# Side-chain swaps in a minibinder against a bacterial antibiotic biosynthesis monooxygenase

The site on this bacterial antibiotic biosynthesis monooxygenase posed a mixed chemical problem. An exposed strand offered backbone hydrogen bonds, while the surface between it and the neighboring helices combined nonpolar side chains with charged and polar ones. A 93-residue minibinder had to accommodate both.

Target sequence: MSDKIEITAFIQSVPGKAAELKQAIIELIKVTVEEPGCEVFKIFQCADDPERFVLWEVFSDAEAMKWHMEQEYTKEYFNLGLAQSTTATRHVELVV

Starting binder sequence: QQFTFYMPSKDENLSLEEVVEIIEQMIKDFKEEVSEEDQEFMGLFLMQQIGGIRKNHLTKEEKKIAKEKIKEFFKKYMKNSEFFVESFEKFTQ

Co-folded model of the target and the binder:
């Protein structure tokens, strides 16, 4: 069993805030990818709805993800209030 | 395991009672929808969402009241309430 925490987050922007949310996530990525325990932190904008985003994130273990969530820059992202909702799903990679 | 976190927009002028009601419902939904074994790491997302809501238009005194009510909700609804109370205090310092 892998200790990795792999999550996909489906993020809905506050109506009319998509550009601001996109920029805020890009800034969050810049600092998050420097974390020793961050293996993946990638954002996608939905092709059919610019107000919807998908964030794929992988942390080496639960402590790494906890550390990320406790950072002031991570807290500031949530405090901006640009996302109306976030649906988080934990998954495992299927290897063939 | 999947869980959706809803955030009132910054443009909403919510009362203390409304903020507390939203957060209480979020905690109840989290308990119901997230398996016990996943609750600790999924709880990190919950803490971030609650932290953002608590910083809405409330006064400093109202935020203190909300903080105490939220801790009581964790004690009321969550089996492992000590973890949630401690995590919440860490995120809201």

All structures and binding effects described here were computed, not measured.

In the starting model, the binder's first strand and the residue before it paired with target residues Q84 to R90. Binder helix 2 lay across the target's strands and helices, and helix 4 reached target M69, E70 and K75. Each mutant was made from the running best and compared with it.

## Q1→S and Q48→G

With Q1→S and Q48→G swapped in, the design ended up a stronger predicted binder, and both swaps were kept. The binder's first residue retained its backbone hydrogen bond with target R90. In helix 2, Q48 had hydrogen-bonded to the backbone of target M69 and rested against M69, K75 and F78, whereas glycine only grazed F78. Removing the side chain may have eased crowding, but neither swap was tested alone.

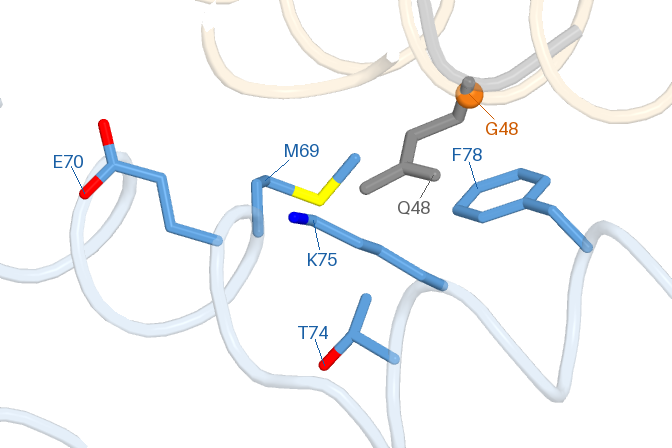
Q48→G beside target M69, K75 and F78, with the old side chain in gray, the new residue in orange and target residues in blue. Only one of the repeated predictions is pictured each time, with dashes for its possible hydrogen bonds; some don't hold up in repeat predictions, and the text doesn't count them.

## F41→V

The F41→V mutant gave a predicted affinity gain and became the running best. In binder helix 2, phenylalanine had contacted target I5, A62 and R90. Valine kept I5 and R90 and met M65 in place of A62, suggesting that a compact nonpolar group fitted this spot more comfortably than a ring.

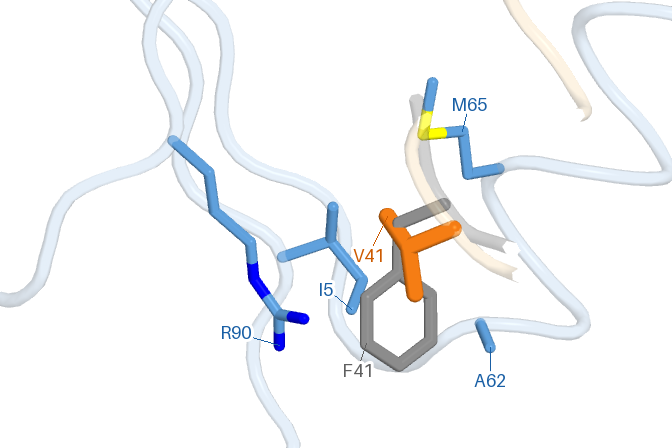
F41→V among target I5, A62, M65 and R90.

## S1→A and L44→K

Under S1→A and L44→K, predicted binding was impaired, and neither swap was kept. Alanine preserved the terminal backbone bond to target R90. In helix 2, L44 had lain against target M65 and K66; lysine formed a salt bridge with E57, hydrogen-bonded to H68 and contacted M65, M69 and F78. The cost of partly burying a charge may have outweighed these interactions, although S1→A could also have contributed.

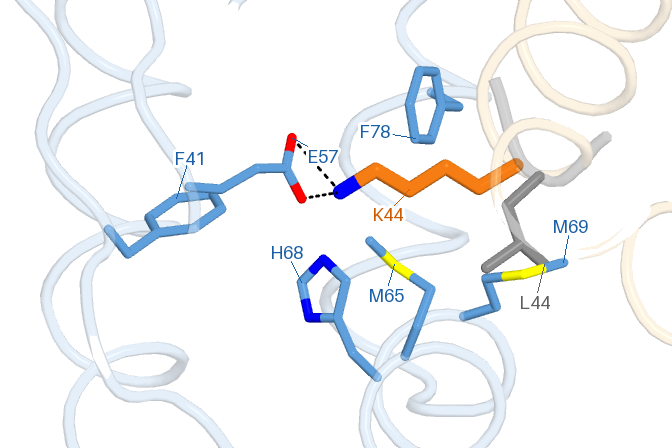
L44→K with target E57, M65, H68, M69 and F78, the old binder overlaid on the new pose.

## F91→I

The F91→I swap helped modelled binding and was carried forward. In binder helix 4, phenylalanine had touched target M69 and E70, and isoleucine retained only M69. Elsewhere, binder Q93 gained a backbone hydrogen bond to target K75, while binder T4 and M42 reached target T87 and R90, respectively. The smaller side chain perhaps let the binder settle more closely.

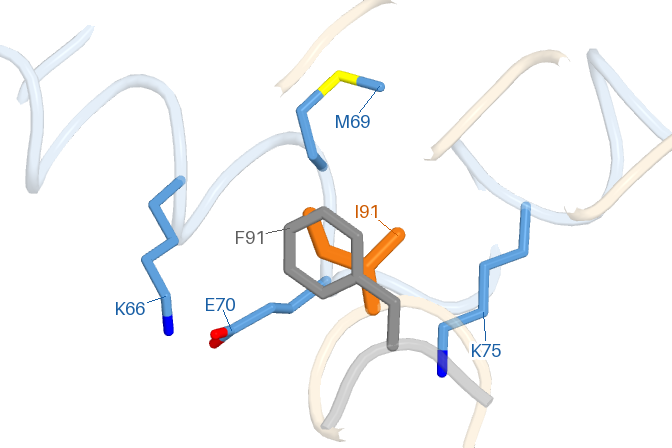
F91→I near target K66, M69, E70 and K75.

## D38→Y

For D38→Y, the computed effect on binding was strongly unfavorable, so aspartate stayed. D38, in binder helix 2, had formed a salt bridge with target R90. Tyrosine merely leaned against that arginine, which also lost its contacts with binder V41 and M42. The bulky ring probably disturbed the arginine's surroundings as well as removing its polar partner.

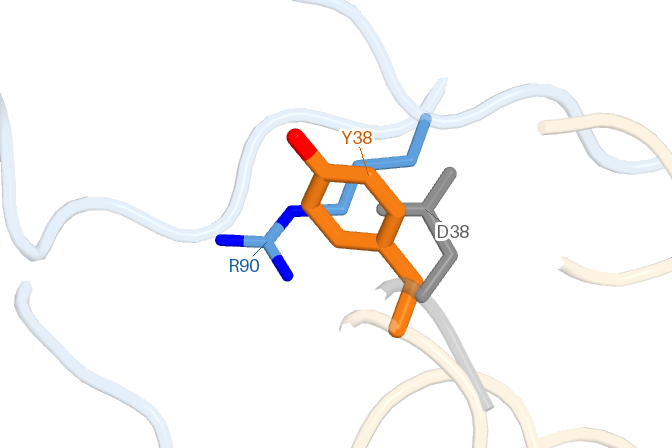
D38→Y beside target R90.

## L44→R

Swapping in L44→R left a weaker predicted binder, and leucine was retained. Arginine kept this helix 2 position's contacts with target M65 and K66 and added M69, but among other shifts, binder V41 and M42 lost target R90. Together with the lysine mutant, this suggested that the position suited a nonpolar side chain better than a positive one, plausibly because target K66 lay close by.

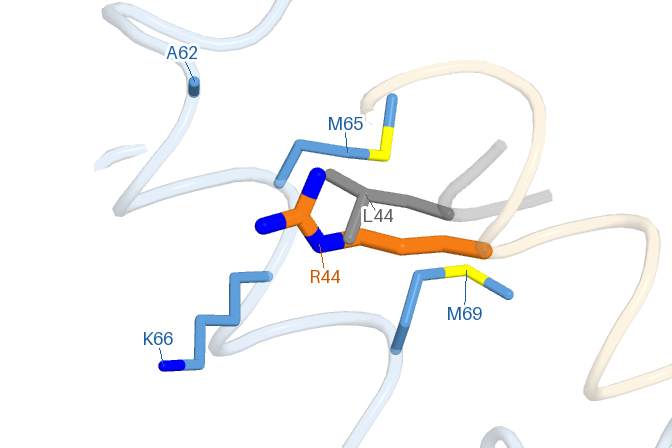
L44→R alongside target A62, M65, K66 and M69.

## G48→L

The G48→L mutant showed a predicted affinity loss and was set aside. Where glycine in binder helix 2 had only skimmed target M69 and F78, leucine pressed against both and against K75. Farther along the interface, binder V41 and M42 lost contact with target R90. The added side chain may have shifted the helix, gaining local contact at the expense of overall fit.

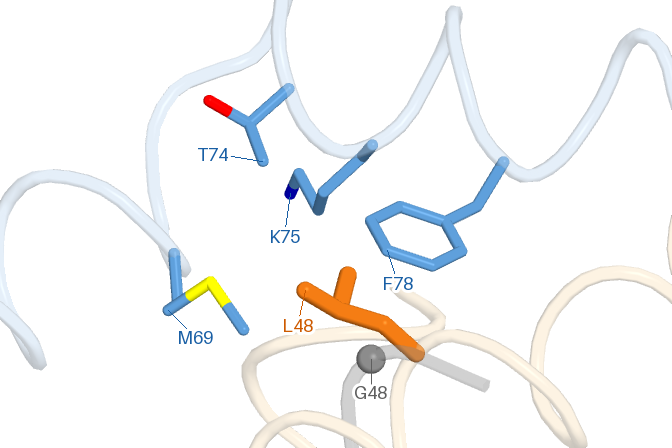
G48→L with target M69, T74, K75 and F78.

## I91→V

Modelled binding was impaired under I91→V, so isoleucine remained. Valine, one carbon smaller, lost this helix 4 position's contact with target M69 and only brushed K75. Since isoleucine had also outranked phenylalanine, the position appeared to favor an intermediate size, sufficient to reach the methionine without the bulk of a ring.

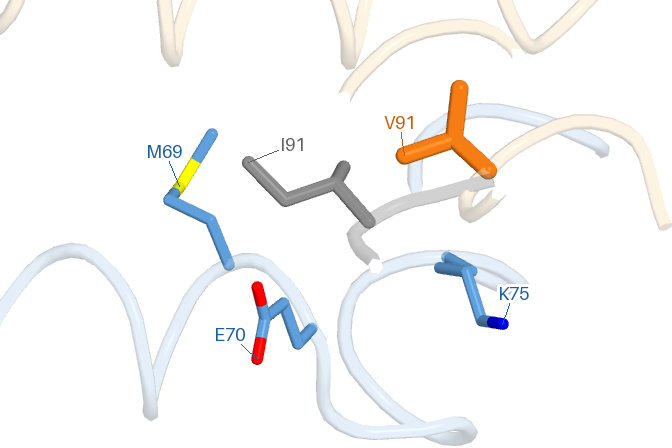
I91→V near target M69, E70 and K75.

## S1→L and M42→L

Together, S1→L and M42→L hurt predicted binding, and both were dropped. Leucine at the binder's N-terminus lost the backbone hydrogen bond with target R90. In helix 2, M42 had spanned target A88 and R90, whereas the shorter, branched leucine reached only A88. Either loss could have accounted for the result.

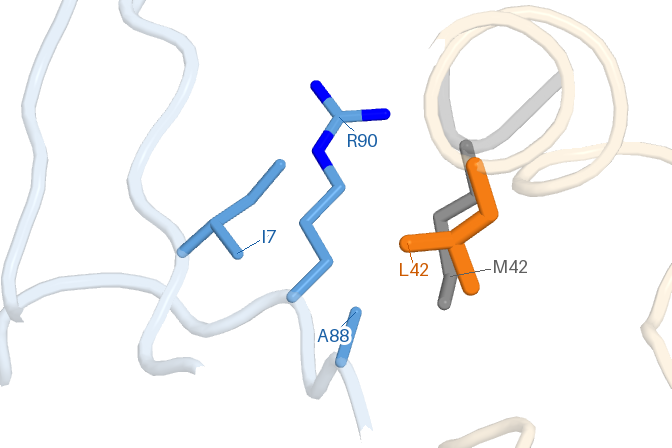
M42→L beside target I7, A88 and R90.

## D38→N

When D38→N was evaluated, the predicted effect on binding was about neutral, and the running best kept aspartate. The salt bridge from binder helix 2 to target R90 became a hydrogen bond. Set against the tyrosine mutant, this implied that a small polar partner for the arginine mattered more than a formal negative charge.

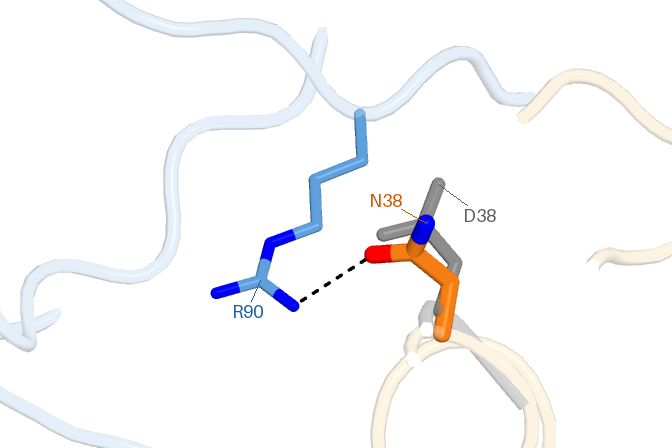
D38→N beside target R90.

## F45→I

With F45→I swapped in, the binder ended up stronger in the prediction, and this mutant became the running best. Midway along binder helix 2, phenylalanine had contacted target F78, T86 and A88. Isoleucine engaged I7 and M65 instead. Its branched aliphatic shape may have matched those nonpolar side chains well enough to offset the contacts given up, including that of binder T4 with target T87.

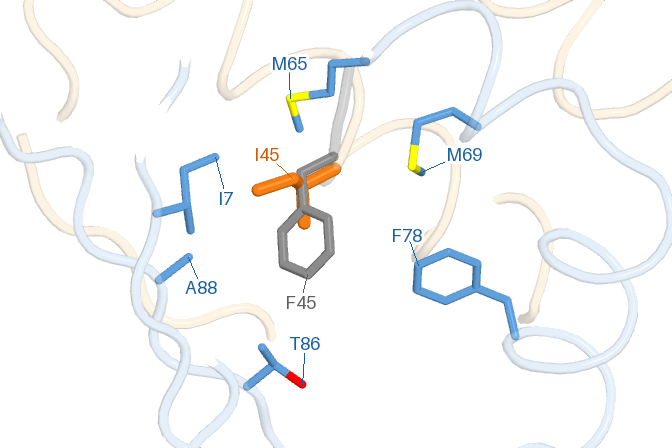
F45→I among target I7, M65, F78, T86 and A88.

## V41→Y

The V41→Y mutant produced a large predicted affinity loss and was discarded. Tyrosine kept valine's contacts with target I5 and R90 and added A62, recreating the pattern of the earlier phenylalanine. Both aromatic residues ranked below valine, consistent with limited room beneath this part of binder helix 2.

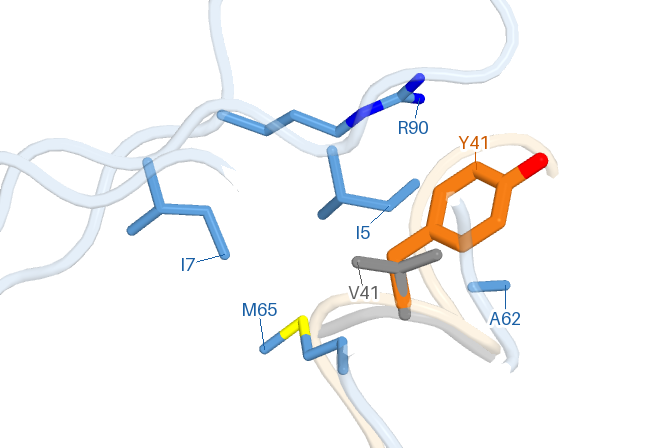
V41→Y with target I5, I7, A62, M65 and R90.

## V41→A and G51→V

Under V41→A and G51→V, both in helix 2, predicted binding was improved, and the pair was carried forward. Alanine still contacted target I5 and R90, and binder position 51 remained at the fringe of target N79. In helix 4, binder K90 gained a salt bridge with target E70, which binder I91 now also touched. A small repositioning of the binder could explain the gain, but neither swap could be credited separately.

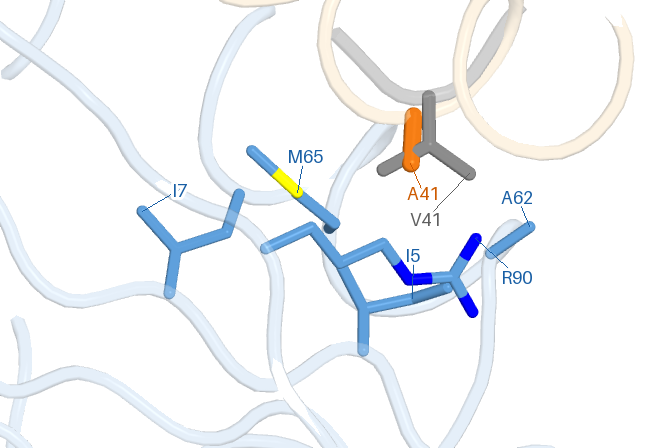
V41→A with target I5, I7, A62, M65 and R90.

## E37→Q

The E37→Q swap hurt computed binding and was not kept. Both side chains at this helix 2 position made only marginal contact with target R90, so the contacts did not explain the result. Loss of a longer-range attraction between glutamate and arginine was one possibility.

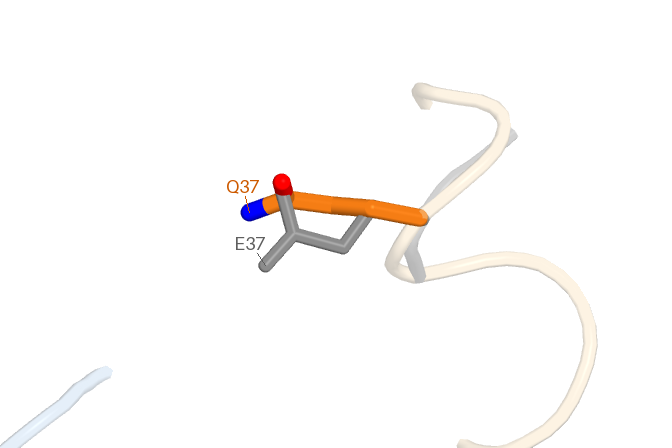
E37→Q, with no target residue close enough to be drawn.

## A41→T and G52→W

For A41→T with G52→W, the prediction was strongly unfavorable, and both helix 2 swaps were rejected. Threonine kept target I5 and hydrogen-bonded to R90. Where glycine had scarcely reached target F78 and N79, tryptophan hydrogen-bonded to their backbones and extended to G81. However, binder I45 lost target I7, and binder I91 lost target M69 and E70. Added bulk at either position may have levered those isoleucines away.

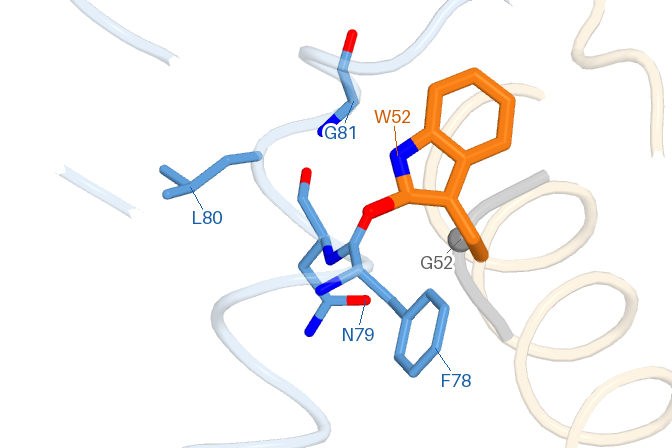
G52→W beside target F78, N79, L80 and G81.

## F5→L and A41→L

Swapping in F5→L and A41→L gave a far weaker predicted binder, leaving the running best unchanged. In the binder's strand, position 5 kept its backbone bond with target T86. In helix 2, L41 retained target I5 but exchanged R90 for A62, and binder I91 lost target M69. Crowding at position 41 would agree with the aromatic variants, though an effect of removing the F5 ring could not be excluded.

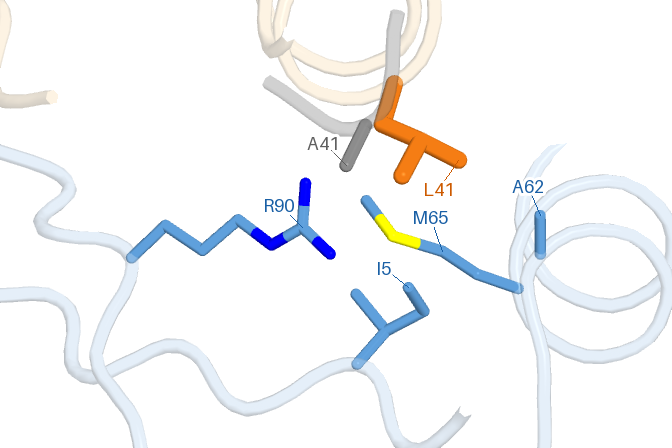
A41→L among target I5, A62, M65 and R90.

## M7→L

The M7→L mutant showed a large loss of predicted affinity, so methionine stayed. At this end of the binder's strand, leucine preserved the backbone bond with target Q84, but its side chain lay against G81 and A83 instead of Q84. Binder I91 also lost target E70. Flexible, unbranched methionine may have fitted better, although these modest shifts did not clearly explain so large an effect.

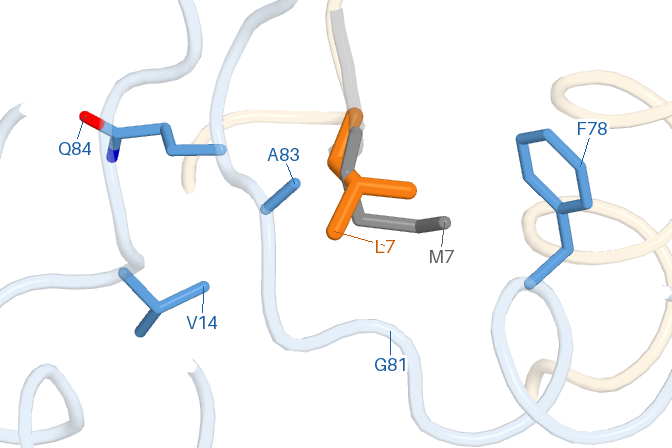
M7→L near target F78, G81, A83 and Q84.

## G48→A

Modelled binding was severely impaired under G48→A, and glycine was retained. The added methyl group on binder helix 2 met target F78, while binder I91 lost target M69 and E70. As with leucine, a side chain here seemed to obstruct a close approach. Size alone was not the explanation, since alanine incurred the greater penalty.

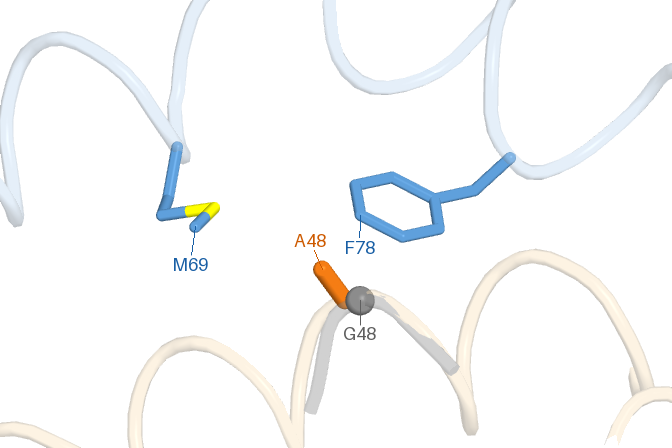
G48→A beside target M69 and F78.

## Y6→T and V51→Y

Together, Y6→T and V51→Y were roughly neutral for predicted binding and were not adopted. In the binder's strand, Y6 had rested on target S85, which threonine hardly reached. In helix 2, Y51 contacted target K75, whereas valine had only skirted N79. The salt bridge between binder K90 and target E70 disappeared. Gains and losses may have cancelled, or both swaps may have mattered little.

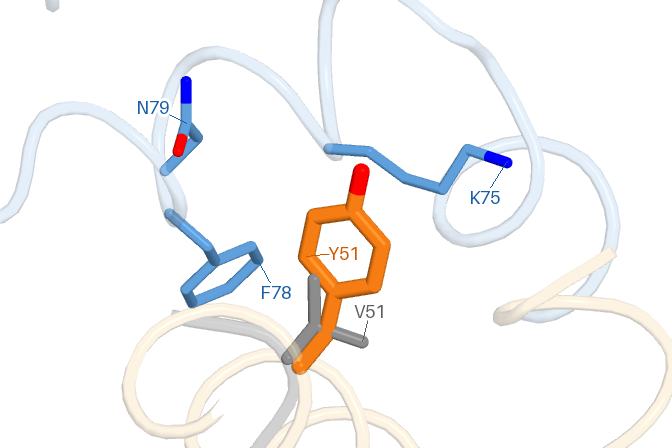
V51→Y with target K75, F78 and N79.

## The final design and what the predictions favored

The best design overall carried Q1→S, F41→A, F45→I, Q48→G, G51→V and F91→I. It ranked far above the start in predicted binding, and its interface was modelled with confidence.

Final binder sequence: SQFTFYMPSKDENLSLEEVVEIIEQMIKDFKEEVSEEDQEAMGLILMGQIVGIRKNHLTKEEKKIAKEKIKEFFKKYMKNSEFFVESFEKITQ

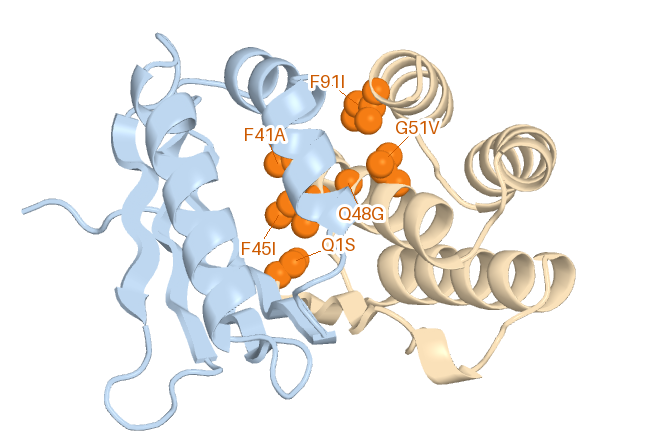
The whole final complex, with the target in pale blue, the binder in pale orange and side chains that differ from the start as orange spheres.

The predictions favored a binder anchored by backbone hydrogen bonds from positions 1, 3, 5 and 7 to target R90, A88, T86 and Q84, respectively, with methionine preferred to leucine at 7. Along helix 2, they favored a small nonpolar residue at 41 against target I5 and R90, leucine at 44 against M65 and K66, isoleucine at 45 against I7 and M65, and glycine at 48 opposite M69 and F78. Target R90 was best served by a compact polar partner at binder position 38, either aspartate or asparagine, and glutamate outranked glutamine at 37. In helix 4, isoleucine at 91 appeared to give the best fit to target M69.

The predictions disfavored aromatic rings at binder positions 38 and 41, positive charge at 44, and the side chains tried at 48. Several mutants made new local contacts yet ranked lower, so the modelled preference was for compact side chains that let the strand and both helices engage the target together.